# Side-chain changes in an antibody Fv designed against cold-shock protein

The target is cold-shock protein.

Target sequence: MATGKVKWFNPDKGYGFITGDDGKDYFVHHSEIQVQGFRSLSEGQTVEFDPERGDKGPKAVRVRITA

Starting Fv, numbered sequentially along each chain: VH: QVQLVQSGAEVKKPGSSVKVSCKASGGIFRYFQISWVRQAPGQGLEWMGWILPGYGDTNYAQKFQGRVIITADESSNTAYMELNSLKSEDTAVYYCAKDANNYDPSIKPSDDNYLDIWGQGTMVTVSS VL: DIVLTQTPLSLPVSLGDQASISCRSSQSIVNVNGITQLHWYLQKPGQSPKLLIYKVSNRASGVPDRFSGSGSGTDFTLKISRVEAEDLGVYFCSQVSFGGIITFGAGTKLELK

Predicted structure:
């Protein structure tokens, strides 16, 4: 489990990036956002997430908004 | 200057599969978003799905879910669209097209979300 | 999926005519930031589609000012003030909705009478 802030989220594409507290940028897809209602993020939101490492770079899964 | 060059025409039998390639030049391929759009003869345009080459993430149109596989190979700057279980109604020109934005995490994308650069198209004919 | 309904499907004209093409969406396509991702493409015979108008009313680079787009909510219109021979082809409206999902209208063939 990691924490970070939403760097940007594209409201048409449904994906974006979270800057982790470790300084890495994590790709986030809207399907991984754990909220009631519309699965979206806003720049500057504080989130918790599970980092995944793949051949293509860091991804954020099971993303939860905390502030 | 970004350009997209597609593989040549194909003739296929029903029940087989086809894999069309789309080679990009110019720009930074991993930051592209590549869509596939088809057009049956005398018909309209039909979006099939997109891929983010740098992350491998895809989204498919509901109609093609389960039959289409879109992939990308960063080492060759090439995206691929594979369509399985071909039927005669899959006879069409298949286009790849690049979204106007580049999806570099360090640069906030613009609100210009349209298909900017199109490949020349690949005719796929499915006949018995 | 959002359905775009274009009318007419065929629009026969004489050179110099005004032309008007309608695109209606099955629901509002305004995003959370107030941006409408409604675009128009022109496909000339034997060619790939090319962007003509983006975000309702903005002309793409090199598009003459005889082309104009308008509309809001669910009703959108493309107008050509004086049709020239180079304008013949098929016009498609398209939209981008959440998830980067693209749908197209069925197309309007602009052709000589």
């Amino acid at each position: 489990m990691a924490t970070g802030k939403v760097k940007w989220f594209n409201p048409d594409k449904g994906y974006g990036f979270i800057t982790g507290d470790d300084g890495k940028d994590y790709f986030v897809h809207h399907s991984e956002i754990q909220v009631q209602g519309f699965r979206s993020l806003s720049e500057g939101q504080t989130v918790e997430f599970d980092p995944e490492r793949g051949d293509k770079g860091p991804k954020a899964v099971r993303v939860r908004i905390t502030a | 200057q970004v350009q997209l060059v597609q593989s040549g025409a194909e003739v296929k039998k029903p029940g087989s599969s086809v894999k069309v390639s789309c080679k990009a030049s110019g720009g930074i391929f991993r930051y592209f978003q590549i869509s596939w759009v088809r057009q049956a003869p005398g018909q309209g345009l039909e979006w099939m799905g997109w891929i983010l080459p740098g992350y491998g993430d895809t989204n498919y149109a509901q109609k093609f879910q389960g039959r289409v596989i879109i992939t990308a190979d960063e080492s060759s700057n090439t995206a691929y669209m594979e369509l399985n279980s071909l039927k005669s109604e899959d006879t069409a020109v298949y286009y790849c097209a690049k979204d106007a934005n580049n999806y570099d995490p360090s640069i906030k994308p613009s609100d210009d979300n349209y298909l900017d650069i199109w490949g020349q198209g690949t005719m796929v004919t499915v006949s018995s | 999926d959002i359905v775009l309904t274009q009318t007419p499907l065929s629009l026969p004209v004489s050179l110099g005519d005004q032309a008007s093409i309608s695109c209606r969406s099955s629901q509002s396509i305004v995003n959370v930031n107030g941006i409408t991702q409604l675009h128009w493409y022109l496909q000339k015979p034997g060619q790939s589609p090319k962007l003509l108008i983006y975000k309702v009313s903005n002309r793409a680079s090199g598009v003459p000012d005889r082309f104009s787009g308008s509309g809001s909510g669910t009703d959108f219109t493309l107008k050509i003030s004086r049709v020239e021979a180079e304008d013949l082809g098929v016009y498609f409206c398209s939209q981008v909705s959440f998830g980067g999902i693209i749908t197209f209208g069925a197309g309007t063939k602009l052709e000589l009478k």

All structures and effects described here are computed, from comparisons of predicted complexes, and none is measured.

## The VH loops and the target's aromatic face

The first variant, with the starting design as its parent, has arginine in place of both VH Pro53 and VH Tyr103, and is predicted to bind more weakly. Pro53 only grazes target Lys56, but Tyr103 rests against target Lys13 and Tyr15, and neither arginine finds a lasting partner. VH Gln33 and Trp50 also lose hold of target Tyr15, despite new contacts elsewhere. Positive charge near the target's lysines may be unfavorable, although the two changes cannot be judged separately.

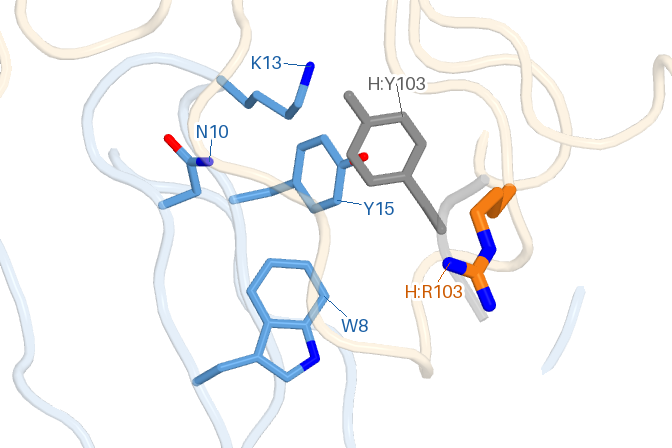
Arginine (orange) in place of VH Tyr103 (gray), with target Trp8, Asn10, Lys13 and Tyr15 in blue. Dashes in these pictures mark polar contacts in a single prediction; a bond that most other predictions lack is treated as absent in the text.

With glycine in place of VH Lys108, computed binding goes down. The lysine forms a salt bridge with target Glu43, whereas glycine merely brushes target Trp8. Losing the charge pair is the likely cost, and glycine may also loosen CDR-H3.

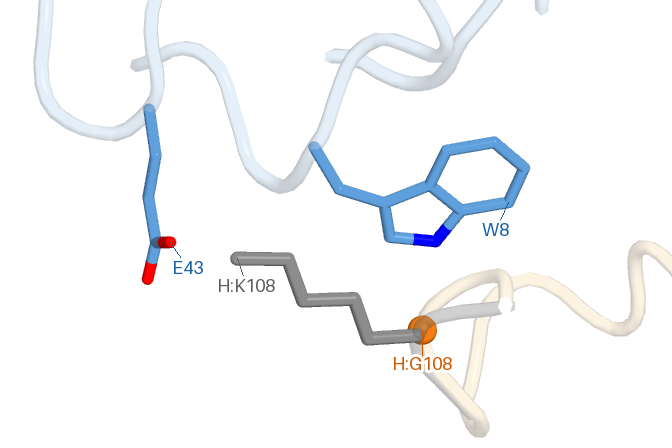
Glycine in place of VH Lys108, with target Trp8 and Glu43.

Tyrosine in place of VH Asp57 leaves predicted binding about the same, and the parent is kept. Both residues lie against target Phe27. The tyrosine also reaches target His29 but gives up the salt bridge to target Lys59, and the backbone hydrogen bond from VH Tyr55 to that lysine disappears. The added ring contact seems to offset the polar losses.

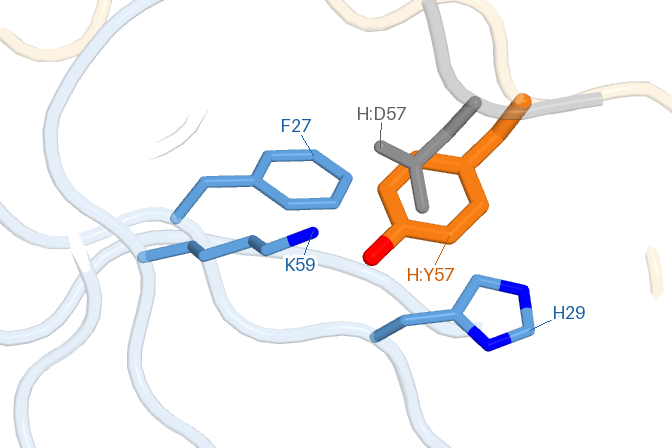
Tyrosine in place of VH Asp57, with target Phe27, His29 and Lys59.

A variant with aspartate in place of VH Leu52 is predicted to bind more weakly. Leucine covers the rings of target Tyr15 and Phe27, while aspartate offers only a hydrogen bond to Tyr15. VH Gln33 shifts its hydrogen bond from target Tyr15 to Lys13, and VH Tyr55 and Asp57 lose their polar links to target Lys59. A carboxylate is costly to strip of water and probably makes a poor cover for these rings.

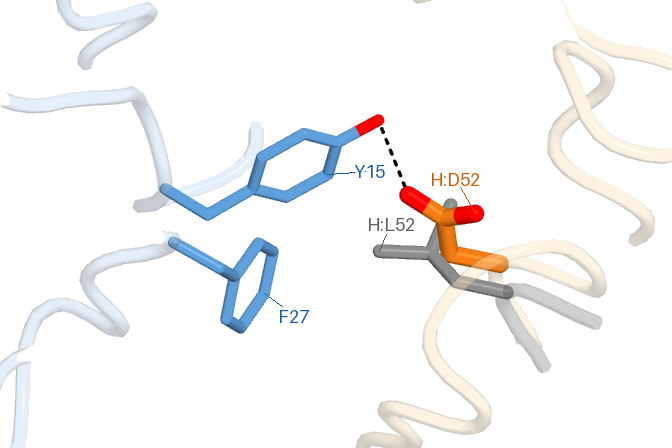
Aspartate in place of VH Leu52, with target Tyr15 and Phe27.

## Around target Asp12, Lys13 and Tyr15

Glutamate in place of VH Gln33 raises computed binding, and this variant becomes the parent. Like glutamine, the glutamate leans on target Lys13 and hydrogen-bonds to target Tyr15, but it also forms a salt bridge with the lysine. The two side chains have nearly the same shape, so the gain plausibly comes from adding a complementary charge without disturbing the fit.

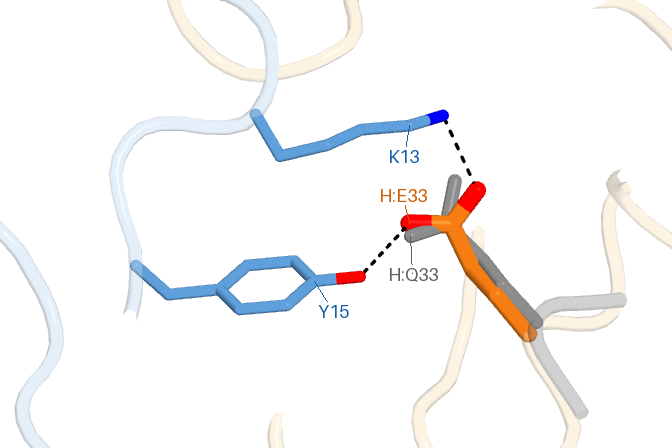
Glutamate in place of VH Gln33, with target Lys13 and Tyr15.

The next variant combines asparagine in place of VH Trp50 with tyrosine in place of VL Val32, and computed binding goes down. The tryptophan's broad contact with target Tyr15 shrinks to a glancing one, and VH Asn59 replaces VH Glu33 as that tyrosine's hydrogen-bond partner. VL Tyr32 meets target Phe38, whereas the valine only skims target Pro11. Uncovering Tyr15 may outweigh the new contact, but neither change is tested alone.

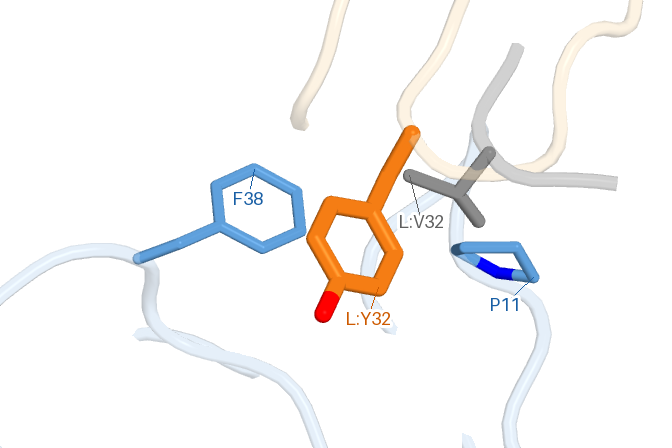
Tyrosine in place of VL Val32, with target Pro11 and Phe38.

Histidine in place of VL Ser97 makes no appreciable difference to predicted binding and is not retained. Either residue has only a marginal contact with target Asp12, suggesting that this side chain contributes little to the interface.

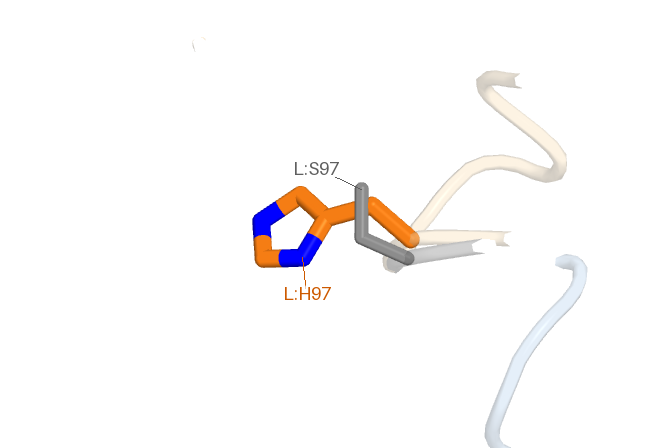
Histidine in place of VL Ser97, with no target residue near enough to be drawn.

## Target Phe17, Phe27 and the flanking lysines

With methionine in place of VH Tyr55, the Fv is predicted to bind more tightly, and the change is carried forward. Tyrosine contacts target Phe17, Phe27, Gly57 and Lys59, and its backbone hydrogen-bonds to Lys59. Methionine keeps only the nonpolar contacts with Phe27 and Lys59, while VH Glu74, in the framework, regains a salt bridge to target Lys56 seen in the starting design. These contacts do not readily explain the gain, though a slimmer side chain may let the loop settle more comfortably.

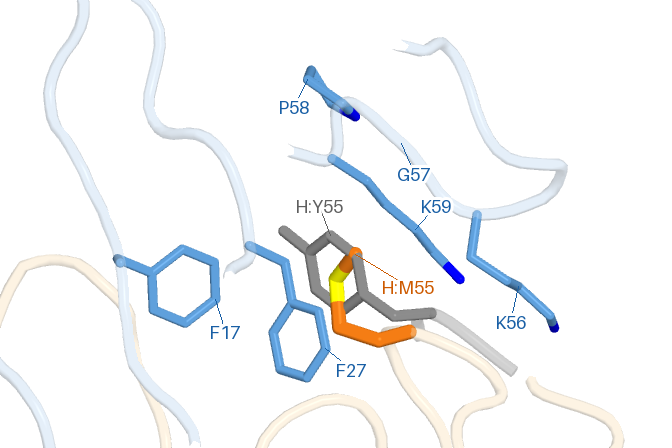
Methionine in place of VH Tyr55, with target Phe17, Phe27, Lys56, Gly57, Pro58 and Lys59.

Computed binding goes up with isoleucine in place of VH Tyr103 and leucine in place of VL Val96, and both pass into the new parent. The tyrosine here lies against target Trp8 and Tyr15, while isoleucine sits against Tyr15 and Phe17. The longer leucine turns a faint contact with target Asp12 into close packing with Asp12 and Lys13. The backbone of VH Ile107 gains a hydrogen bond to target Trp8 and VL Phe98 reaches target Pro11, although VH Met55 no longer rests on target Lys59. A snugger nonpolar fit is a reasonable interpretation, but the credit belongs to the pair.

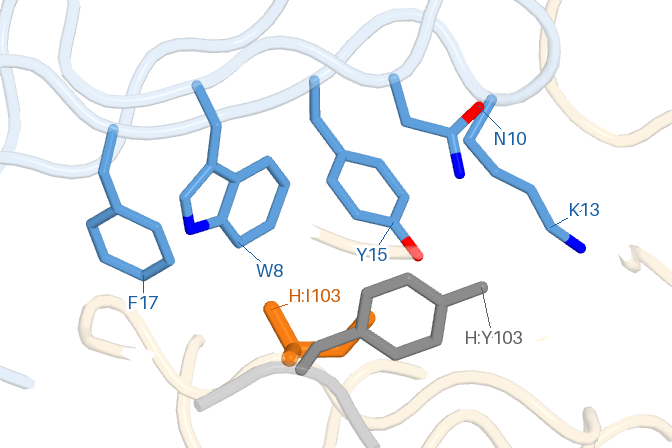
Isoleucine in place of VH Tyr103, with target Trp8, Asn10, Lys13, Tyr15 and Phe17.

A variant carrying methionine in place of VH Pro53 and lysine in place of VH Asp99 is predicted to bind far more weakly. VH residue 53 stays at the fringe of target Lys56, whereas the salt bridge from VH residue 99 to target Lys13 is lost. VH Glu33 no longer lies against Lys13, and the VH Glu74 bridge to target Lys56 breaks. Setting one lysine near another is the likeliest cause, but removing the proline could also reshape CDR-H2.

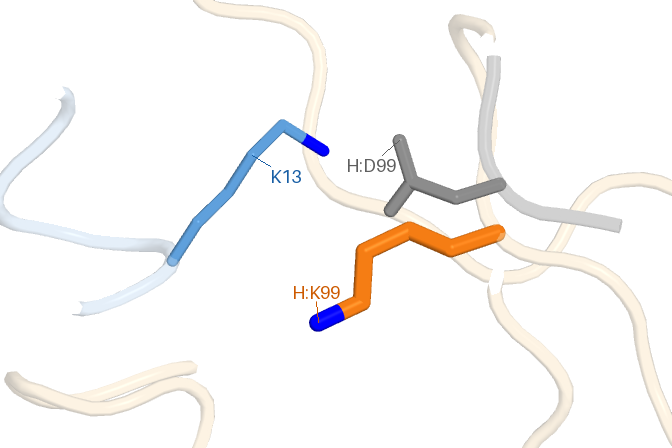
Lysine in place of VH Asp99, with target Lys13.

Leucine in place of VH Met55 gives essentially unchanged computed binding, so methionine stays. Both contact target Phe27, and both make the backbone hydrogen bond to target Lys59, which is present again in this parent. The position appears content with a medium-sized nonpolar side chain, whether straight or branched.

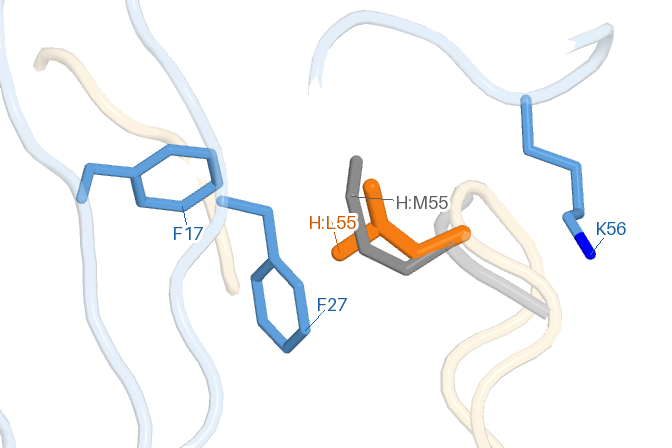
Leucine in place of VH Met55, with target Phe17, Phe27 and Lys56.

## CDR-L3 and CDR-H3

When serine stands in place of VL Phe98, computed binding goes down. The phenyl ring spans target Pro11, Gly14, His30 and Phe38, of which serine retains only Phe38. Hydrogen bonds from VH Asn113 and the VL Gly99 backbone to target Asp12 also vanish, as does the one from VH Ile107 to target Trp8. The ring probably both fills this patch and steadies the loops around it.

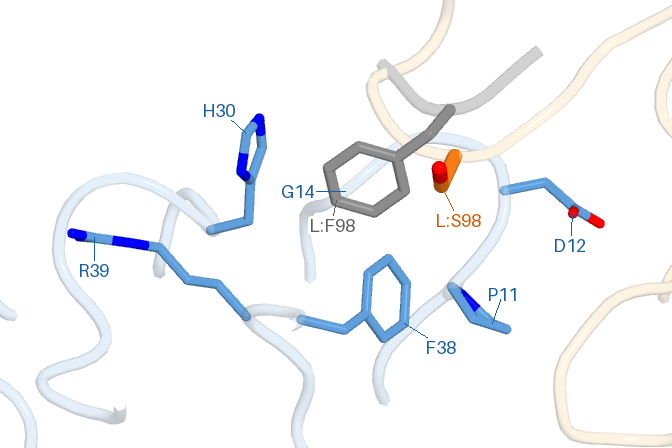
Serine in place of VL Phe98, with target Pro11, Asp12, Gly14, His30, Phe38 and Arg39.

Predicted binding holds level with arginine in place of VH Ser106, and the parent stands. Neither residue does more than graze target Lys7, and the only other difference is that VL Phe98 leaves target Pro11. The arginine presumably has room to keep its charge in solvent.

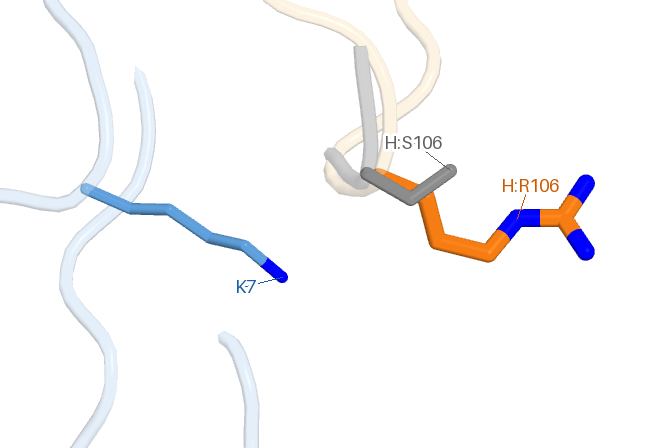
Arginine in place of VH Ser106, with target Lys7.

Tyrosine in place of VH Pro109, together with tryptophan in place of VL Gly100, yields a variant predicted to bind more weakly. The tyrosine extends the proline's contact with target Trp8 to Phe9, Asn10 and Pro11. The tryptophan trades the glycine's backbone hydrogen bond with target Asp12 for one to the Pro11 backbone, and spreads over target Asp12, Lys13, Gly14, His30 and Phe38. Meanwhile, VL Phe98 loses target Pro11, Gly14 and His30. The tryptophan seems to compete for a patch already occupied, although either change could be responsible for the decline.

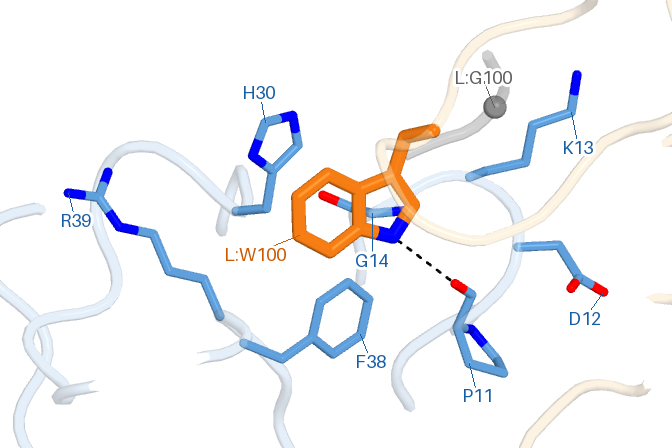
Tryptophan in place of VL Gly100, with the old binder overlaid on the new pose and target Pro11, Asp12, Lys13, Gly14, His30, Phe38 and Arg39 shown.

Glycine in place of VH Ser106 has little effect on computed binding and is not adopted. Contact with target Lys7 remains marginal, and the VH Ile107 backbone bond to target Trp8 is lost without evident cost. Together with the arginine variant, this suggests that side-chain size matters little here.

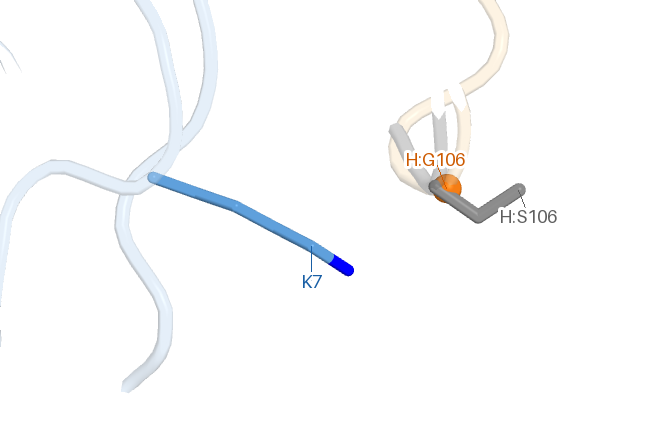
Glycine in place of VH Ser106, with target Lys7.

With isoleucine in place of VH Pro105, computed binding goes down. Isoleucine preserves the contacts with target Phe17 and Asp25 and the backbone hydrogen bond to target Trp8, but not the one to target Lys7. VH Ile107 also loses its bond to Trp8, a loss tolerated in the previous variant. Proline's rigid ring may therefore matter chiefly by holding the backbone in a shape that suits the target.

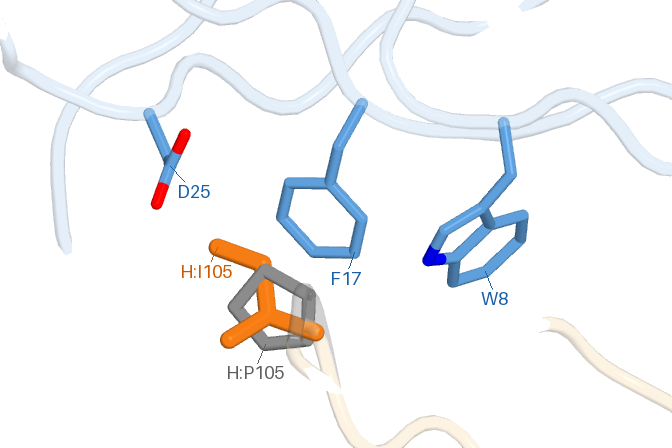
Isoleucine in place of VH Pro105, with target Trp8, Phe17 and Asp25.

Threonine in place of VH Ser110 is predicted to bind about as well as the parent, which is retained. The serine's slight contact with target Asn10 disappears, along with the VH Ile107 bond to target Trp8. Neither appears to be essential.

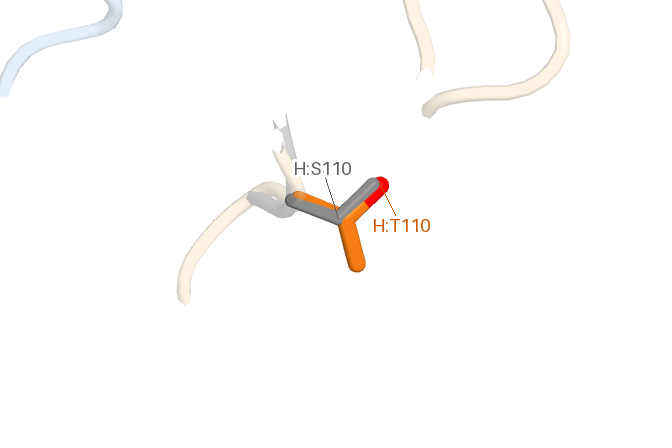
Threonine in place of VH Ser110, with no target residue close enough to appear.

## The complete interface

The best design carries VH Glu33, Met55 and Ile103 and VL Leu96. It is predicted to bind far more tightly than the starting Fv, and its interface is modelled with confidence.

Final Fv: VH: QVQLVQSGAEVKKPGSSVKVSCKASGGIFRYFEISWVRQAPGQGLEWMGWILPGMGDTNYAQKFQGRVIITADESSNTAYMELNSLKSEDTAVYYCAKDANNIDPSIKPSDDNYLDIWGQGTMVTVSS VL: DIVLTQTPLSLPVSLGDQASISCRSSQSIVNVNGITQLHWYLQKPGQSPKLLIYKVSNRASGVPDRFSGSGSGTDFTLKISRVEAEDLGVYFCSQLSFGGIITFGAGTKLELK

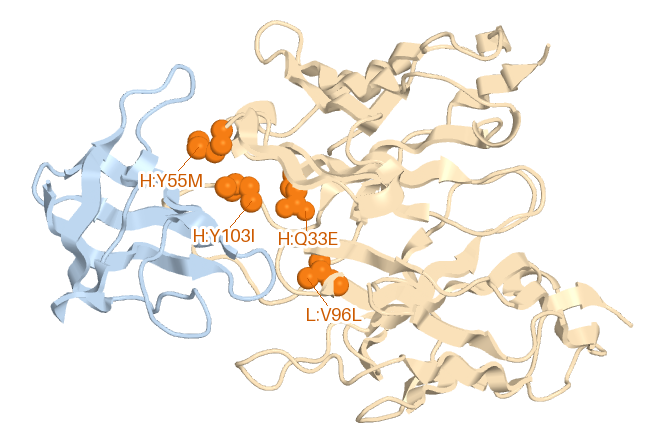
The whole final complex, with the target in pale blue, the Fv in pale orange and side chains that differ from the start as orange spheres.

The predictions favor a nonpolar cover over target Tyr15, Phe17 and Phe27, supplied by VH Trp50, Leu52, Met55 and Ile103. Larger is not always better, since methionine or leucine serves at VH 55, where tyrosine fares less well. They also favor a rigid proline at VH 105 beside target Trp8 and Phe17, and a phenyl ring at VL 98 against target His30 and Phe38. Target Asp12 is held by VL Leu96 and by hydrogen bonds from VH Asn113, VL Asn31 and Gln37, and the backbone of VL Gly99 and Gly100.

Around this core, the models favor complementary charges: acids at VH 33 and 99 for target Lys13, and lysine at VH 108 for target Glu43. VH Glu74 and Asp57 pair with target Lys56 and Lys59, though tyrosine does about as well at VH 57. VH 106, VH 110 and VL 97 tolerate the replacements tried. The predictions disfavor an acid at VH 52 and a small polar residue at VL 98. Less certainly, because the changes come in pairs, they argue against positive charge near target Lys13, a small residue at VH 50, and bulky rings at VH 109 and VL 100.